Q: Which surface does this 67-residue minibinder cover on its target, a bacterial DUF3800 domain-containing protein?

Target: MTIITKPSIGLTQFTDFTMKGSAAKTKFVKDIKYQEDYHPIKDYWRALREGLKKYHENRYNDSYLLAIIDDAIPARQKNYQEAVKAYLKFLKNKKVQWFEPGKSNWYCDELTVRSNPELGLIIDDIPYLIKLYFKGKNERIDKHKCRSALTLLKDSHYSIEHPKSIKHAILNVQKGRLITDDESTEYHQIALESDAAQFMFIWNRL

Starting binder: GHKISELDKYTNGYDQDAYEFLYGGKKYTIVEEQLYFSLWAADGTLIARAASIEEAKKETIKYFNKQ

A: It covers the target's N-terminal segment, the loop and helical stretch from D37 to E50, and a patch including K103, R114 and K131. All structures and binding changes here are computed, with no measurement to confirm them. Each variant is compared with the parent sequence, the best design so far.

Q: Binder Y14 lies against target Q13 and Y38, and binder E20 forms a salt bridge with target R46. Should I expect Y14→L + E20→L to change binding?

A: Yes, for the worse, the predictions say. L14 keeps those contacts, but L20 hardly reaches target R46, so the lost charge pair may be responsible.

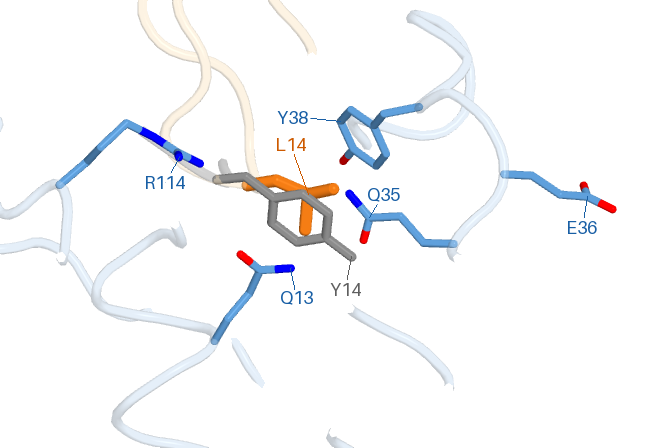
Y14→L near target Q13, Y38 and R114, with the old side chain gray, the new one orange and target residues blue. Throughout, dashed lines are the polar contacts of just the one model drawn; some don't hold up in repeat predictions, and the text doesn't count them.

Q: Binder loop residue G13 grazes target T12, Y38, D43 and R49, while binder E33 sits against the similarly charged target D37. Does G13→P + E33→T at least match the parent sequence?

A: It is predicted to surpass it, and both swaps carry forward. P13 nestles against target Y38, D43 and R49, while T33 only brushes target D37. Better packing, less repulsion or both could explain the gain.

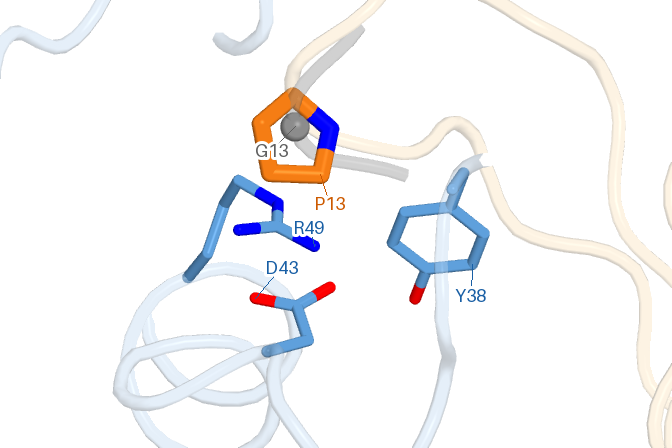
G13→P beside target Y38, D43 and R49.

Q: Binder N12 rests on target Y38, and binder Y36 hydrogen-bonds to target D37. Will N12→V + Y36→H engage the target more strongly?

A: No, far less strongly in the predictions. No reliable bound arrangement emerges, so contacts cannot show which swap matters.

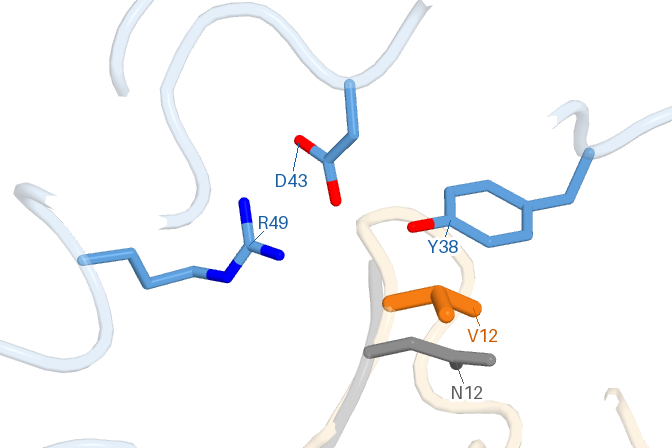
N12→V beside target Y38, D43 and R49.

Q: Is N12→V alone, at that first-strand contact with target Y38, an improvement or a regression?

A: A large predicted regression. Valine still touches target Y38, but binder D17 loses its salt bridge to target K103, and binder Y14 leaves target E36. A branched, nonpolar residue may shift how the strand sits.

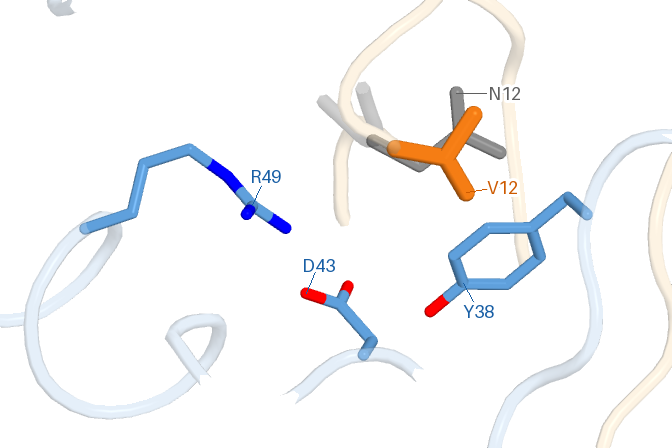
N12→V with target Y38, D43 and R49.

Q: Binder K9 sits near positively charged target K103, and binder Y14 touches target Q13, E36 and Y38. Does K9→P + Y14→E gain or lose affinity?

A: It loses predicted affinity. E14 keeps the backbone hydrogen bond to target R114 but gives up target E36 and Y38. Losing the ring may hurt, as may putting proline in a strand.

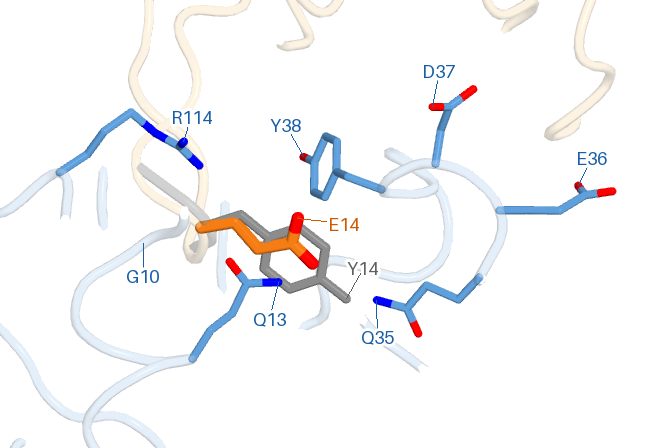
Y14→E among target Q13, E36, Y38 and R114.

Q: Binder L35, in a loop, leans on target T2 and I4. What happens to binding with L35→I?

A: Predicted binding stays about level, and the parent sequence is kept. Isoleucine meets the same residues, suggesting either hydrophobic shape serves.

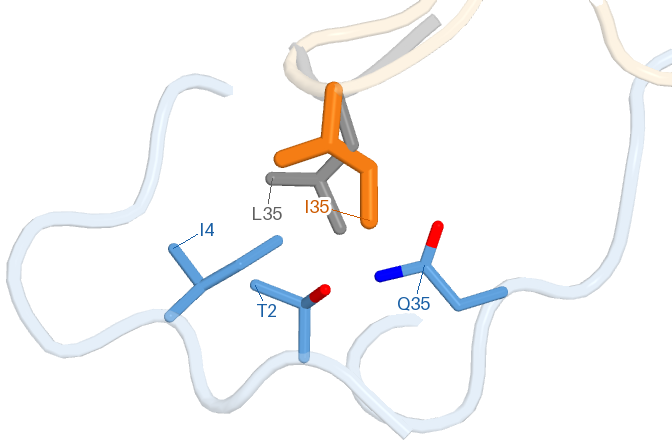
L35→I beside target T2 and I4.

Q: Binder K9 is near target K103, which pairs with binder D17. Should I expect K9→D + D17→H to leave binding intact?

A: No, it is predicted to become much worse. D9 finds no lasting contact, and H17 makes a hydrogen bond to target K103 in place of the salt bridge. The acid may need to sit at position 17, though neither swap is isolated.

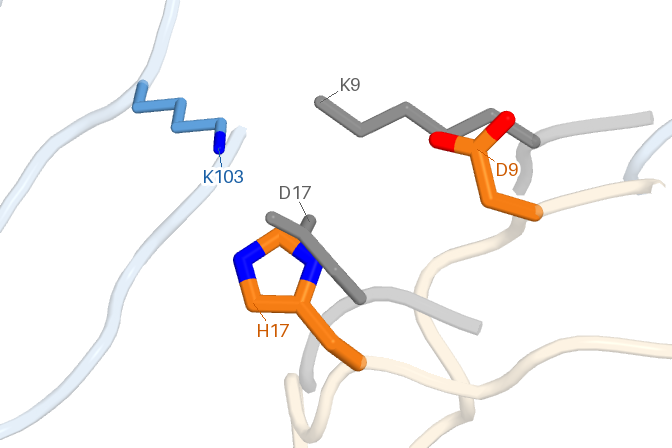
K9→D + D17→H with target K103.

Q: Binder D8 forms a salt bridge with target R46, while binder Y19, on the second strand, has no regular target partner. Is D8→E + Y19→W at least as good as the parent sequence?

A: Yes, it is predicted to be better and becomes the parent sequence. E8 keeps the bridge, and W19 still lacks a partner. Binder Y14 gains contact with target T12, and binder D15 with target N116, but other contacts disappear, leaving the cause unclear.

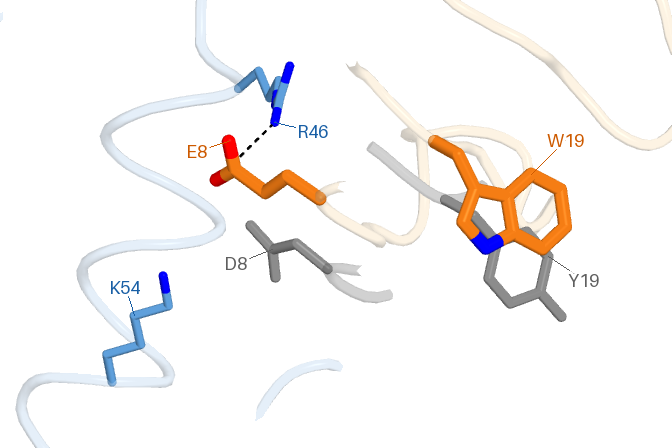
D8→E + Y19→W with target R46 and K54.

Q: Binder P13 fits against target Y38, D43 and R49, and its backbone hydrogen-bonds to target T12. Will P13→D strengthen binding?

A: No, predicted binding weakens. D13 keeps the backbone bond and touches target Y38, but lets go of target D43 and R49. Proline's ring probably fills this spot better, and an acid may be repelled by target D43.

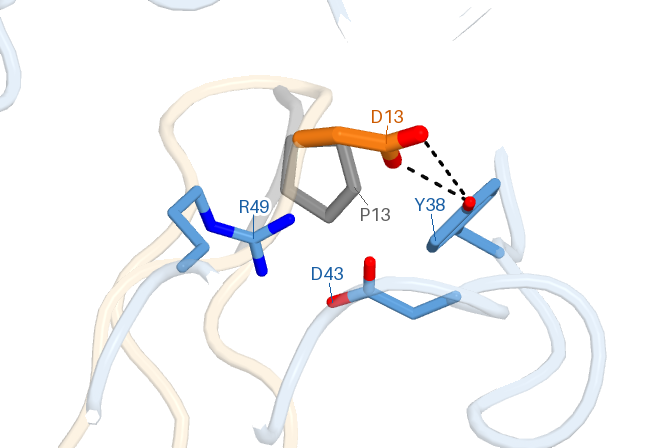
P13→D beside target Y38, D43 and R49.

Q: Binder N12 touches target Y38, and binder loop residue L46 touches target E36. Is N12→Q + L46→Q a step forward or back?

A: A long step back in modelled binding, with no dependable placement on the target. Alongside the valine result, this suggests position 12 needs asparagine's size and shape, although L46→Q may contribute.

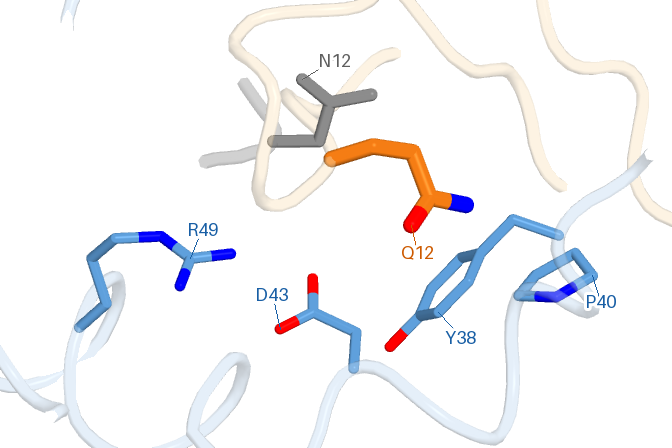
N12→Q near target Y38, P40, D43 and R49.

Q: Binder Y14 now lies against target T12, Q13, D37 and Y38, and binder Y36 hydrogen-bonds to target E36. Does Y14→K + Y36→A lose or gain affinity?

A: Predicted affinity falls sharply. K14 loses target T12 and Y38, and A36 has no consistent partner. Removing both loop rings probably costs too much packing.

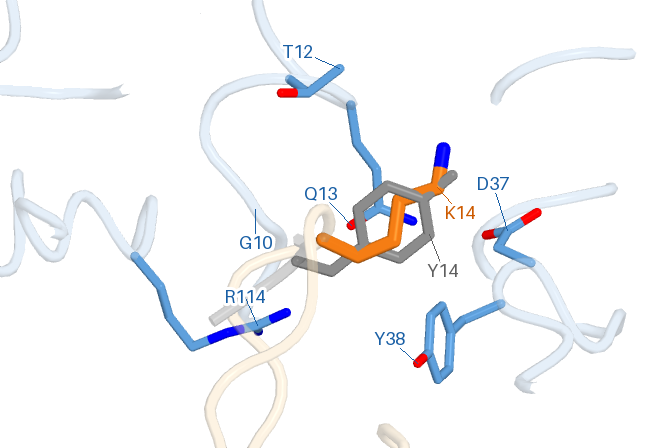
Y14→K among target T12, Q13, D37, Y38 and R114.

Q: Binder Y10, on the first strand, hydrogen-bonds to target Y38 and lies along target R46 and E50. What happens to binding with Y10→D?

A: Predicted binding drops steeply, and the binder's position becomes uncertain. Aspartate probably cannot span the surface tyrosine covers, and its charge may repel target E50.

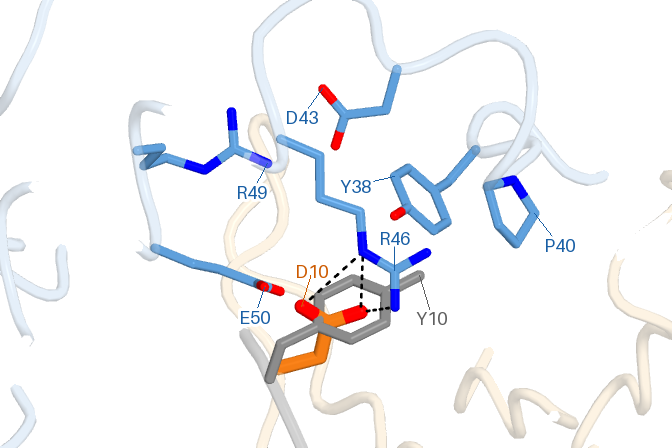
Y10→D near target Y38, R46 and E50.

Q: Binder T11, on the same strand, hydrogen-bonds through its backbone to target R49. Should I expect T11→S to change binding?

A: Yes, for the better in the predictions, and the swap joins the parent sequence. S11 keeps that bond and adds a backbone hydrogen bond to target E50. Dropping threonine's methyl group may let the strand settle closer to the target helix.

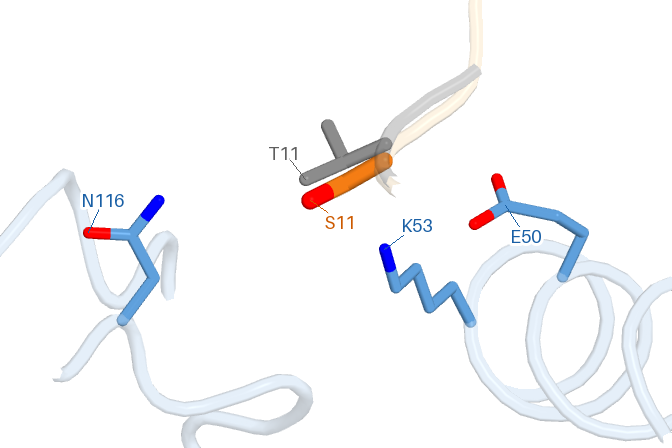
T11→S near target E50, K53 and N116.

Q: Binder E8 now forms salt bridges with target R46 and K54, and binder L35 rests on target T2 and I4. Does E8→Y + L35→R at least match the parent sequence?

A: No, it is predicted to fall short. Y8 hydrogen-bonds to target K54 but makes neither salt bridge, R35 keeps only target I4, and binder S11 loses its bond to target E50. Either the lost charge pairs or a charge at a hydrophobic contact could be to blame.

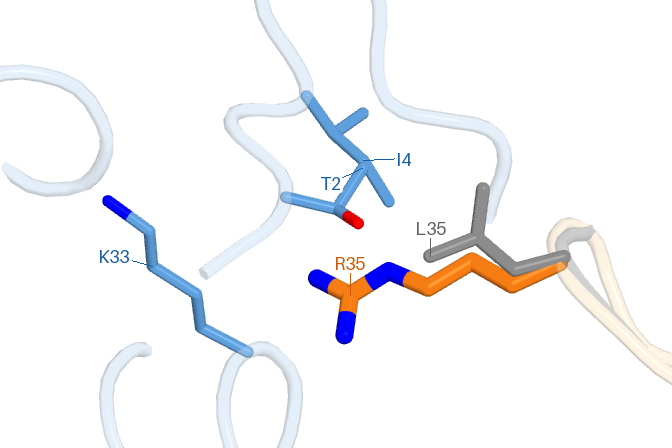
L35→R beside target T2, I4 and K33.

Q: Binder loop residue Q34 lies against target I4, P7 and S8, hydrogen-bonding to the backbone of target K6 and S8. Will Q34→N engage the target more strongly?

A: No, less strongly as modelled. N34 retains only the bond to target S8. Its amide sits one carbon closer to the binder's backbone, probably too short a reach for the rest.

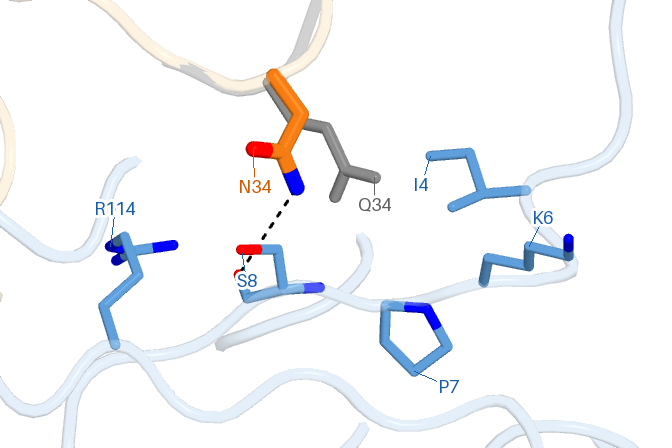
Q34→N near target I4, K6, P7 and S8.

Q: Binder D15, on the second strand, touches target R114 and N116, sits near the acidic target E118, and forms a salt bridge with target K131. Is D15→K an improvement or a regression?

A: A large predicted regression, with no trustworthy bound structure. Reversing the charge would break the bridge and set lysine against target K131 and R114, which likely outweighs any attraction to target E118.

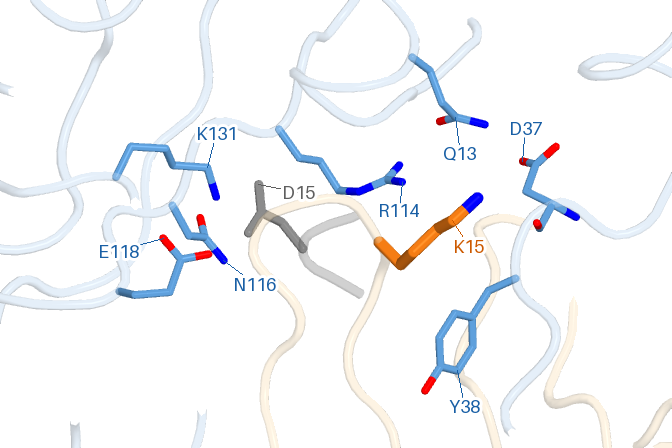
D15→K, laid onto the parent sequence's pose, among target R114, N116, E118 and K131.

Q: Which design is best overall?

A: The one carrying D8→E + T11→S + G13→P + Y19→W + E33→T. It is predicted to bind far better than the starting design, with a confidently modelled interface.

Final binder: GHKISELEKYSNPYDQDAWEFLYGGKKYTIVETQLYFSLWAADGTLIARAASIEEAKKETIKYFNKQ

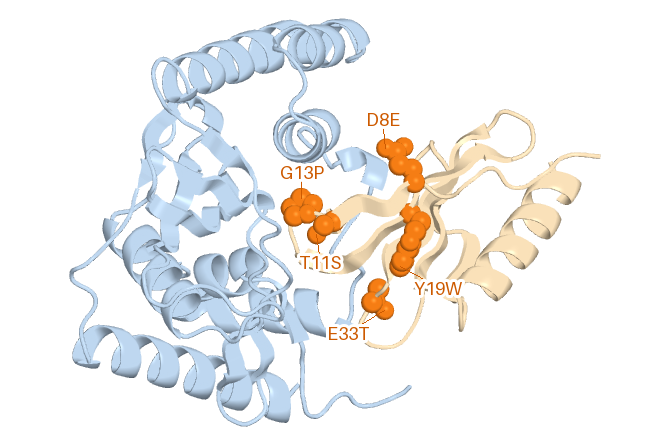
The whole final complex, with the target pale blue, the binder pale orange and side chains that differ from the start as orange spheres.

Q: What does this target want from a binder?

A: The predictions favor close packing around target Y38 and the neighboring helix, using binder tyrosine at 10, a small serine at 11, asparagine at 12 and proline at 13. They favor an acid at binder 15 for target K131, a full-length glutamine at 34 for the target's N-terminal backbone, and leucine or isoleucine at 35. Paired swaps suggest, less firmly, keeping binder tyrosines at 14 and 36, and acids at 8, 17 and 20 to meet the target's basic residues. The predictions argue against aspartate at binder 10 or 13, valine and possibly glutamine at 12, a positive charge at 15 and a shorter side chain at 34.